Swapping side chains on a minibinder for a DUF4406 protein

The target is a DUF4406 domain-containing protein from Bacteroidales, possibly one domain of a longer chain. The site is a largely helical surface where nonpolar side chains lie between glutamates.

Target sequence: MKIYISLPISGHDIEQVEARCIFTAAMLQEQGHTPISPLELDHRDPEDYEAVIGTDITALLCCDAVYFCKDWETSRGCRLEYQAAKIYGKEIILEQ

The binder was a 64-residue helical miniprotein, and it began without a reliably predicted position on the target.

Starting sequence: DEAMLRRMFRFARKYIRKRVERRARRSGRSSREEDREYARNLTSLVMEPMLELIEEMEEEEAEQ

Computed backbone of the complex, before any changes:
Amino acid sequence: MKIYISLPISGHDIEQVEARCIFTAAMLQEQGHTPISPLELDHRDPEDYEAVIGTDITALLCCDAVYFCKDWETSRGCRLEYQAAKIYGKEIILEQ
Amino acid sequence: DEAMLRRMFRFARKYIRKRVERRARRSGRSSREEDREYARNLTSLVMEPMLELIEEMEEEEAEQ
Repeated sequence: MKIYISLPISGHDIEQVEARCIFTAAMLQEQGHTPISPLELDHRDPEDYEAVIGTDITALLCCDAVYFCKDWETSRGCRLEYQAAKIYGKEIILEQ
Repeated sequence: DEAMLRRMFRFARKYIRKRVERRARRSGRSSREEDREYARNLTSLVMEPMLELIEEMEEEEAEQ
């Protein structure tokens, strides 16, 4: 499956976010999936939050499933992505 | 499974290199020492959960 990784980014240490994303992507790839990381997306203007979230949602909608990392509920972006996954019928995978 | 860990490590290494290159492009300039430190920090943070995964797999095997 093509799986979008949803994790809290804003307000967190970027290096820890990157490391978490890399580990998750490696794990999903080992399960035979194609990981899609929001940190790997080519954002036209990374400082334009609205454009960034729009690009992220577009990528999510192109995936089969969404993997939600721990503490996703604390993030506005992750909660938005969760609702998008529900509305558009994406498989929801929650990190244990 | 050793083969699984090798594949995960290769994936992580390529990803880290891409992050270093992307960071360098965005700044327009960075020193090689700054790039190496960034790569080392990221590698350390990725390796911790990988080691925890290995320990979990070994514990599961021991319980069989």

All structures here, and all effects on binding, came from computation rather than measurement. Each variant was compared with the current lead, the best design up to that point. Swaps always refer to the binder.

R22N+L45M was predicted to be neutral. It removed a positive charge from the binder's first helix and put a more flexible nonpolar side chain on the second. Neither design docked convincingly, and the starting sequence stayed the lead.

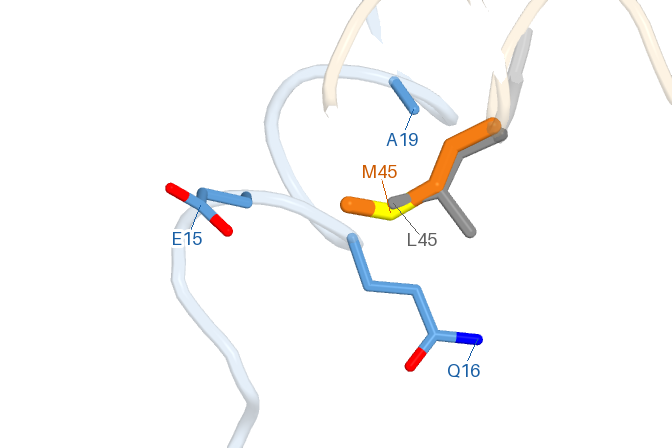
L45M near target E15, Q16 and A19, with the old side chain in gray, the new one in orange and target residues in blue. These views use one predicted model apiece and draw its polar contacts as dashes; the text follows the consensus of the predictions, so the two can differ.

L42M left the modelled interaction about the same. This conservative exchange in the second helix did not settle the binder's placement and was not kept.

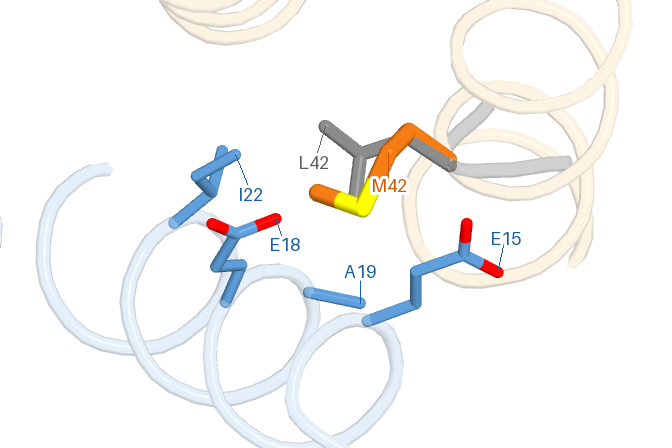
L42M with target E15, E18, A19 and I22.

R26I was predicted to be neutral and was set aside. The arginine, in the first helix, had no dependable placement, and the nonpolar isoleucine made no lasting contact with the target.

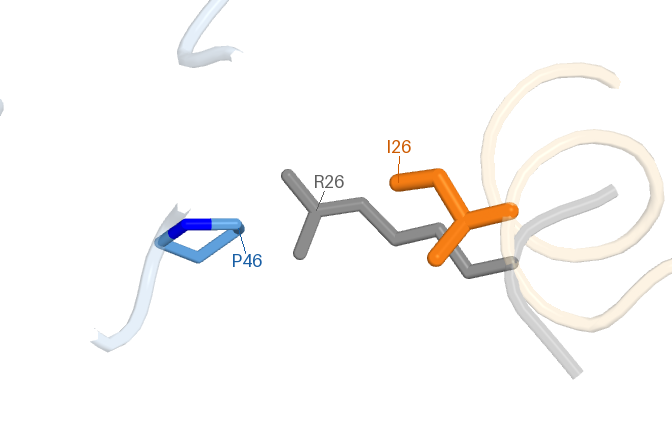
R26I with target P46.

With M8Y+R26W+L45W, the modelled interaction got weaker. Three bulky aromatics had been added across the two helices, but the docking remained too uncertain to show which did harm.

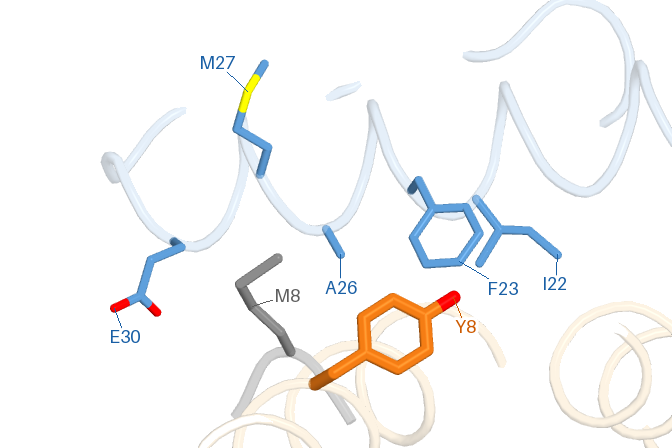
M8Y with target I22, F23, A26, M27 and E30.

L45M alone made no appreciable difference to the modelled interaction. Methionine keeps roughly the size and nonpolar character of leucine, and the binding mode stayed unresolved. The lead was unchanged.

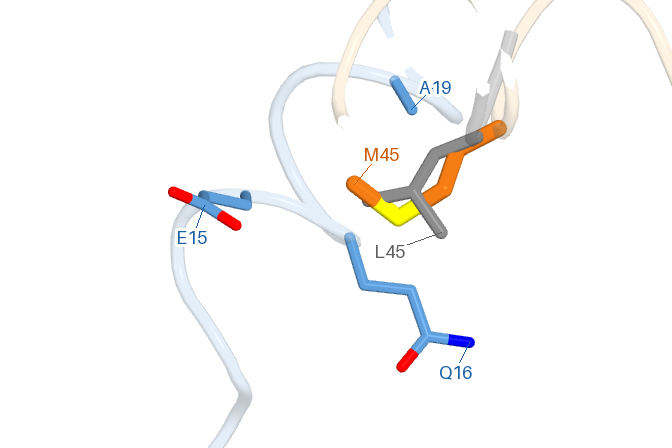
L45M with target E15, Q16 and A19.

M4A+M8I+L42P was predicted to be deleterious. It replaced two flexible methionines in the first helix and put proline in the second. Proline can disrupt a helix, but there were no trustworthy contacts to single out a cause.

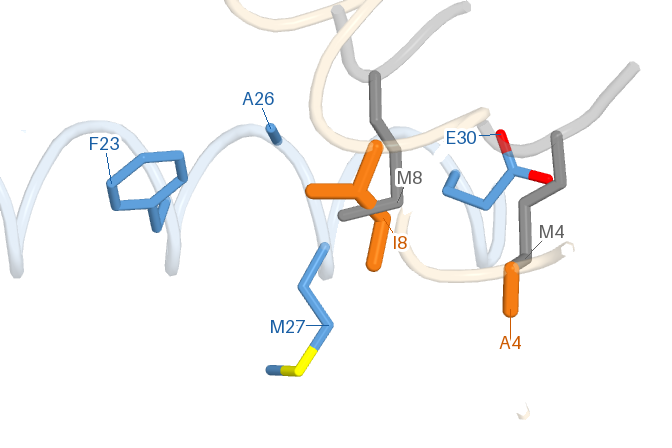
M8I and M4A with target F23, A26, M27 and E30.

M8L+L42A weakened the modelled interaction. One swap introduced branching and the other removed nonpolar bulk, though neither could be assessed without a settled position on the target.

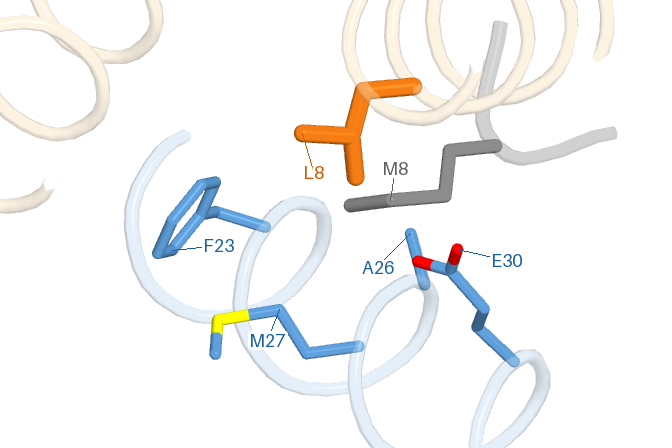
M8L with target F23, A26, M27 and E30.

R7N was predicted to be strongly beneficial and became the current lead. The binder now had a defined placement, with both helices against the target. Yet N7, in the first helix, only grazed target E30, so its own contacts did not explain the gain. Removing a long, charged side chain from the edge of the interface may have helped its neighbours settle.

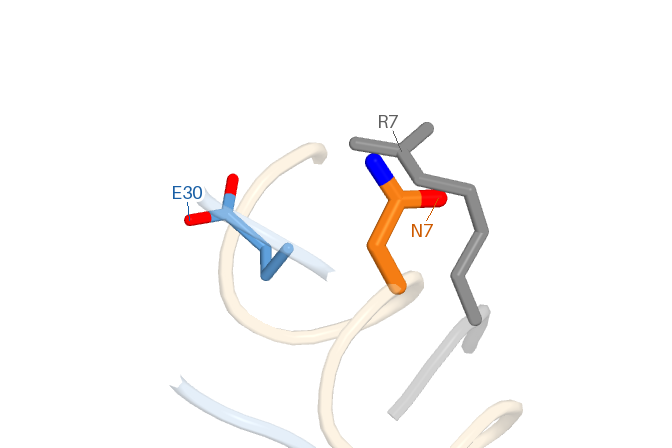
R7N with target E30.

Y15K made the modelled interaction weaker. In the first helix, the tyrosine had lain against target I22, A25 and A26 and hydrogen-bonded to Q29. Lysine kept I22 and formed a salt bridge with target E40, but let go of the rest. Binder K14 also lost its hydrogen bond to Q29. The new charge pair, and some added packing by binder M8 and F11, apparently could not replace a ring that both covered nonpolar surface and offered a hydroxyl.

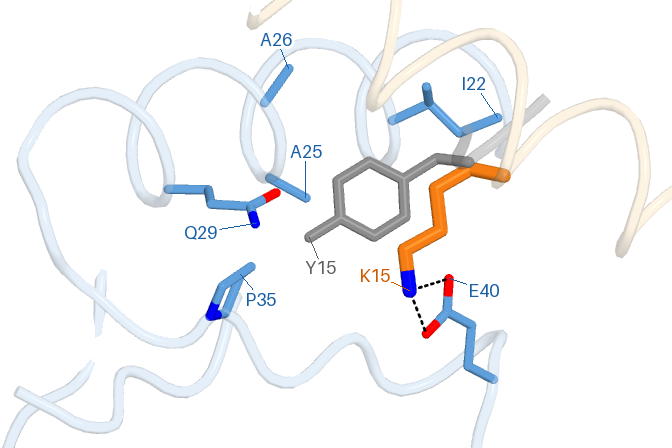
Y15K with target I22, A25, A26, Q29, P35 and E40.

M8Y+F11I was predicted to be deleterious. Binder M8 had nestled against target F23, M27 and E30, whereas tyrosine gave up F23 and touched A26 instead. Isoleucine at 11 kept the phenylalanine's partners, target A26, Q29 and E30, but binder K14 lost its hydrogen bond to Q29. A rigid ring may fit position 8 less well than methionine, although the two swaps could not be separated.

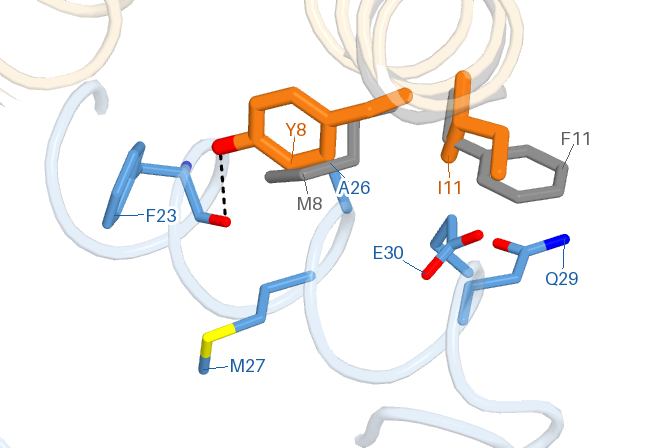
M8Y and F11I with target F23, A26, M27, Q29 and E30.

For N7K+R22L+L45E, the modelled interaction was weaker. K7 rested against target E30. Binder R22 had formed a salt bridge with target E40 and hydrogen bonds to the backbone of E40 and L41, while leucine, which can do neither, merely brushed L39. Binder R19 lost its bridge to E40 as well.

In the second helix, L45 had covered target E15, Q16 and A19. Glutamate retained only the packing on A19 and brought a negative charge close to E15. Both the lost polar contacts and this repulsion were plausible causes.

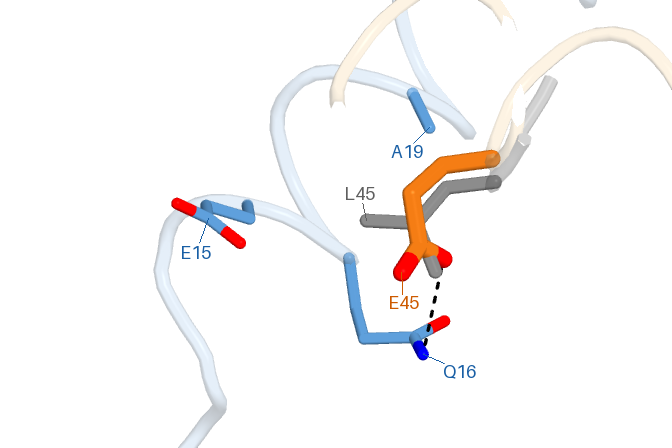
L45E with target E15, Q16 and A19.

R22P+Y38K was predicted to be strongly deleterious, and the binder no longer docked reliably. Proline removed the arginine's links to target E40 and L41 and may have distorted the first helix. In the second, lysine replaced a tyrosine that had packed against and hydrogen-bonded to target E18. Either swap could have contributed.

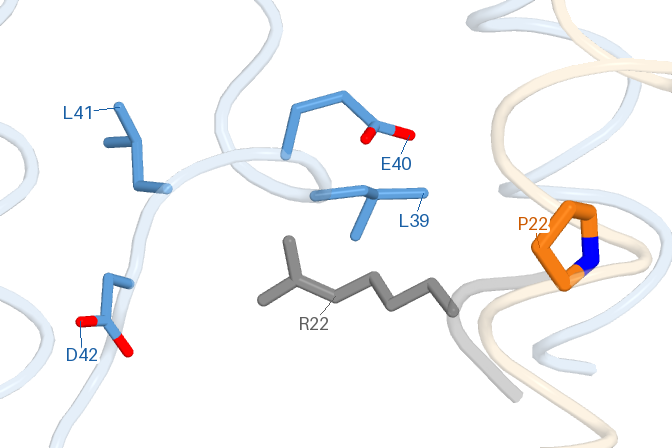
R22P with target L39, E40, L41 and D42, the variant overlaid on the earlier design's pose.

F11Y+R19Q+P49L strengthened the modelled interaction and became the current lead. Y11 kept the ring's contacts with target A26, Q29 and E30. Glutamine at 19 still packed on target E18 and I22 and made a hydrogen bond to E18, but gave up the arginine's salt bridges to E18 and E40 and its bond to the L39 backbone. Binder R22 also lost its bonds to the backbone of E40 and L41.

In the second helix, P49 had touched only target F23. Leucine reached A19 and R20 too, and binder L53 joined in against F23, while binder Y15 added packing on Q29. Broader nonpolar contact and a more regular helix may have outweighed the polar losses, but no swap was tested alone.

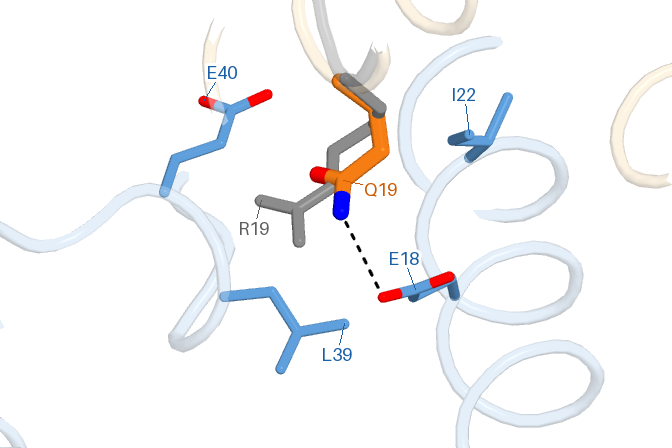
R19Q with target E18, I22, L39 and E40.

With M8V, the modelled interaction got much weaker and the binder shifted. Valine touched target F23 and A26 but missed M27 and E30, which methionine had reached. Binder Y11 slipped from E30 toward I22, Y15 left A25, and K14 lost its hydrogen bond to Q29. New contacts from binder M4 and N7 did not compensate. Since every variant that replaced M8 was predicted to be worse, this spot probably suits a long, flexible, unbranched side chain.

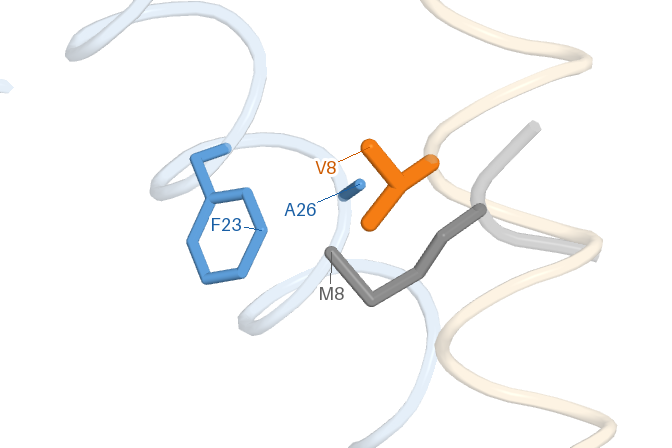
M8V with target F23 and A26, the old binder overlaid on the new pose.

Y15K was predicted to be deleterious in this lead too. Lysine again kept target I22 and paired with E40 at the cost of A25, A26 and Q29, and the bond from binder K14 to Q29 disappeared. The same result in two backgrounds suggested that the tyrosine's packing and hydrogen bond were worth more than that salt bridge.

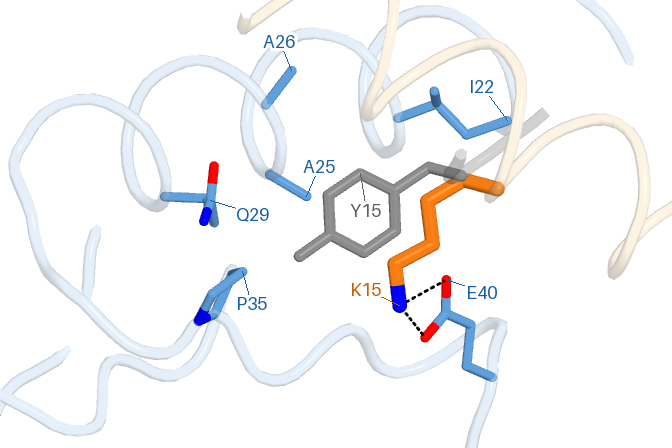
Y15K with target I22, A25, A26, Q29, P35 and E40.

R13M+Q19A was predicted to be beneficial and took over as lead. Position 13, in the first helix, had no persistent target contact as either residue. Alanine at 19 still touched target E18 but lost the glutamine's hydrogen bond to it and its packing on I22. Binder R22 gained a salt bridge with E18, while binder Y38 lost its hydrogen bond there, and Y15 and L42 each shed some packing. The small, helix-favoring alanine may have made room for R22, but the contacts did not clearly account for the gain.

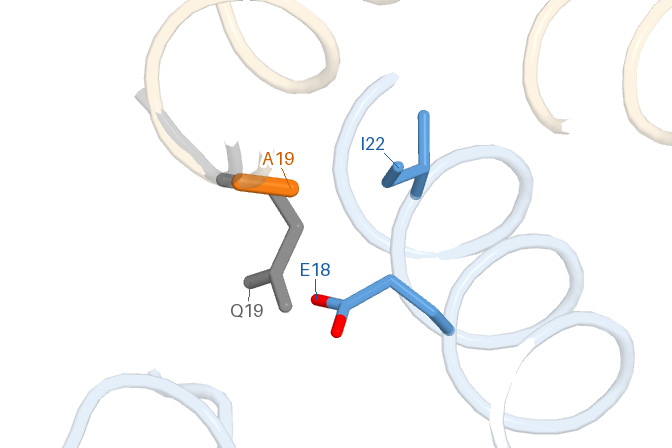
Q19A with target E18 and I22.

That design was the best overall. It carried R7N, F11Y, R13M, R19A and P49L, and had a confidently modelled interface that was predicted to be far stronger than the start.

Final sequence: DEAMLRNMFRYAMKYIRKAVERRARRSGRSSREEDREYARNLTSLVMELMLELIEEMEEEEAEQ

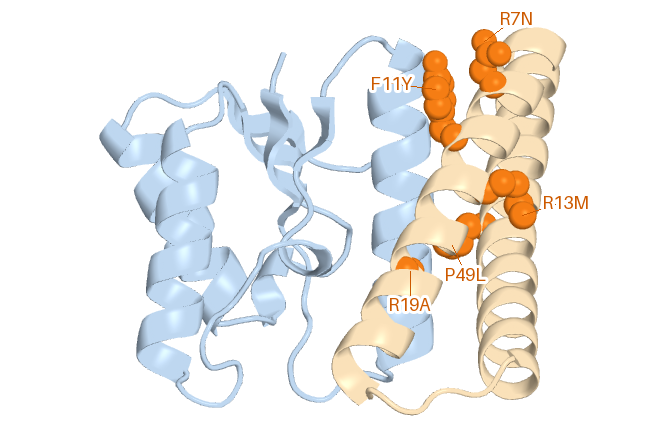
The final complex, with the target in pale blue, the binder in pale orange and side chains that differ from the start as orange spheres.

Against this target, the predictions favor covering the helical patch formed by its A19, I22, F23, A26 and M27. On the binder's first helix, that means a flexible methionine at 8, an aromatic ring at 11, and a tyrosine at 15 that packs while sharing target Q29 with binder K14. On the second, nonpolar side chains at 42, 45, 46, 49, 50 and 53 line the interface, the last three gathering on target F23. At the acidic edge, the models favor arginine at 22, within reach of target E18 and E40. Asparagine was preferred to arginine at 7 and, less certainly, a small residue suited 19.

The predictions argue against valine at 8 and lysine at 15, even though the lysine gains a salt bridge. Evidence from combined swaps also cautions against other branched or bulky residues at 8, a negative charge at 45 beside target E15, and proline within either helix.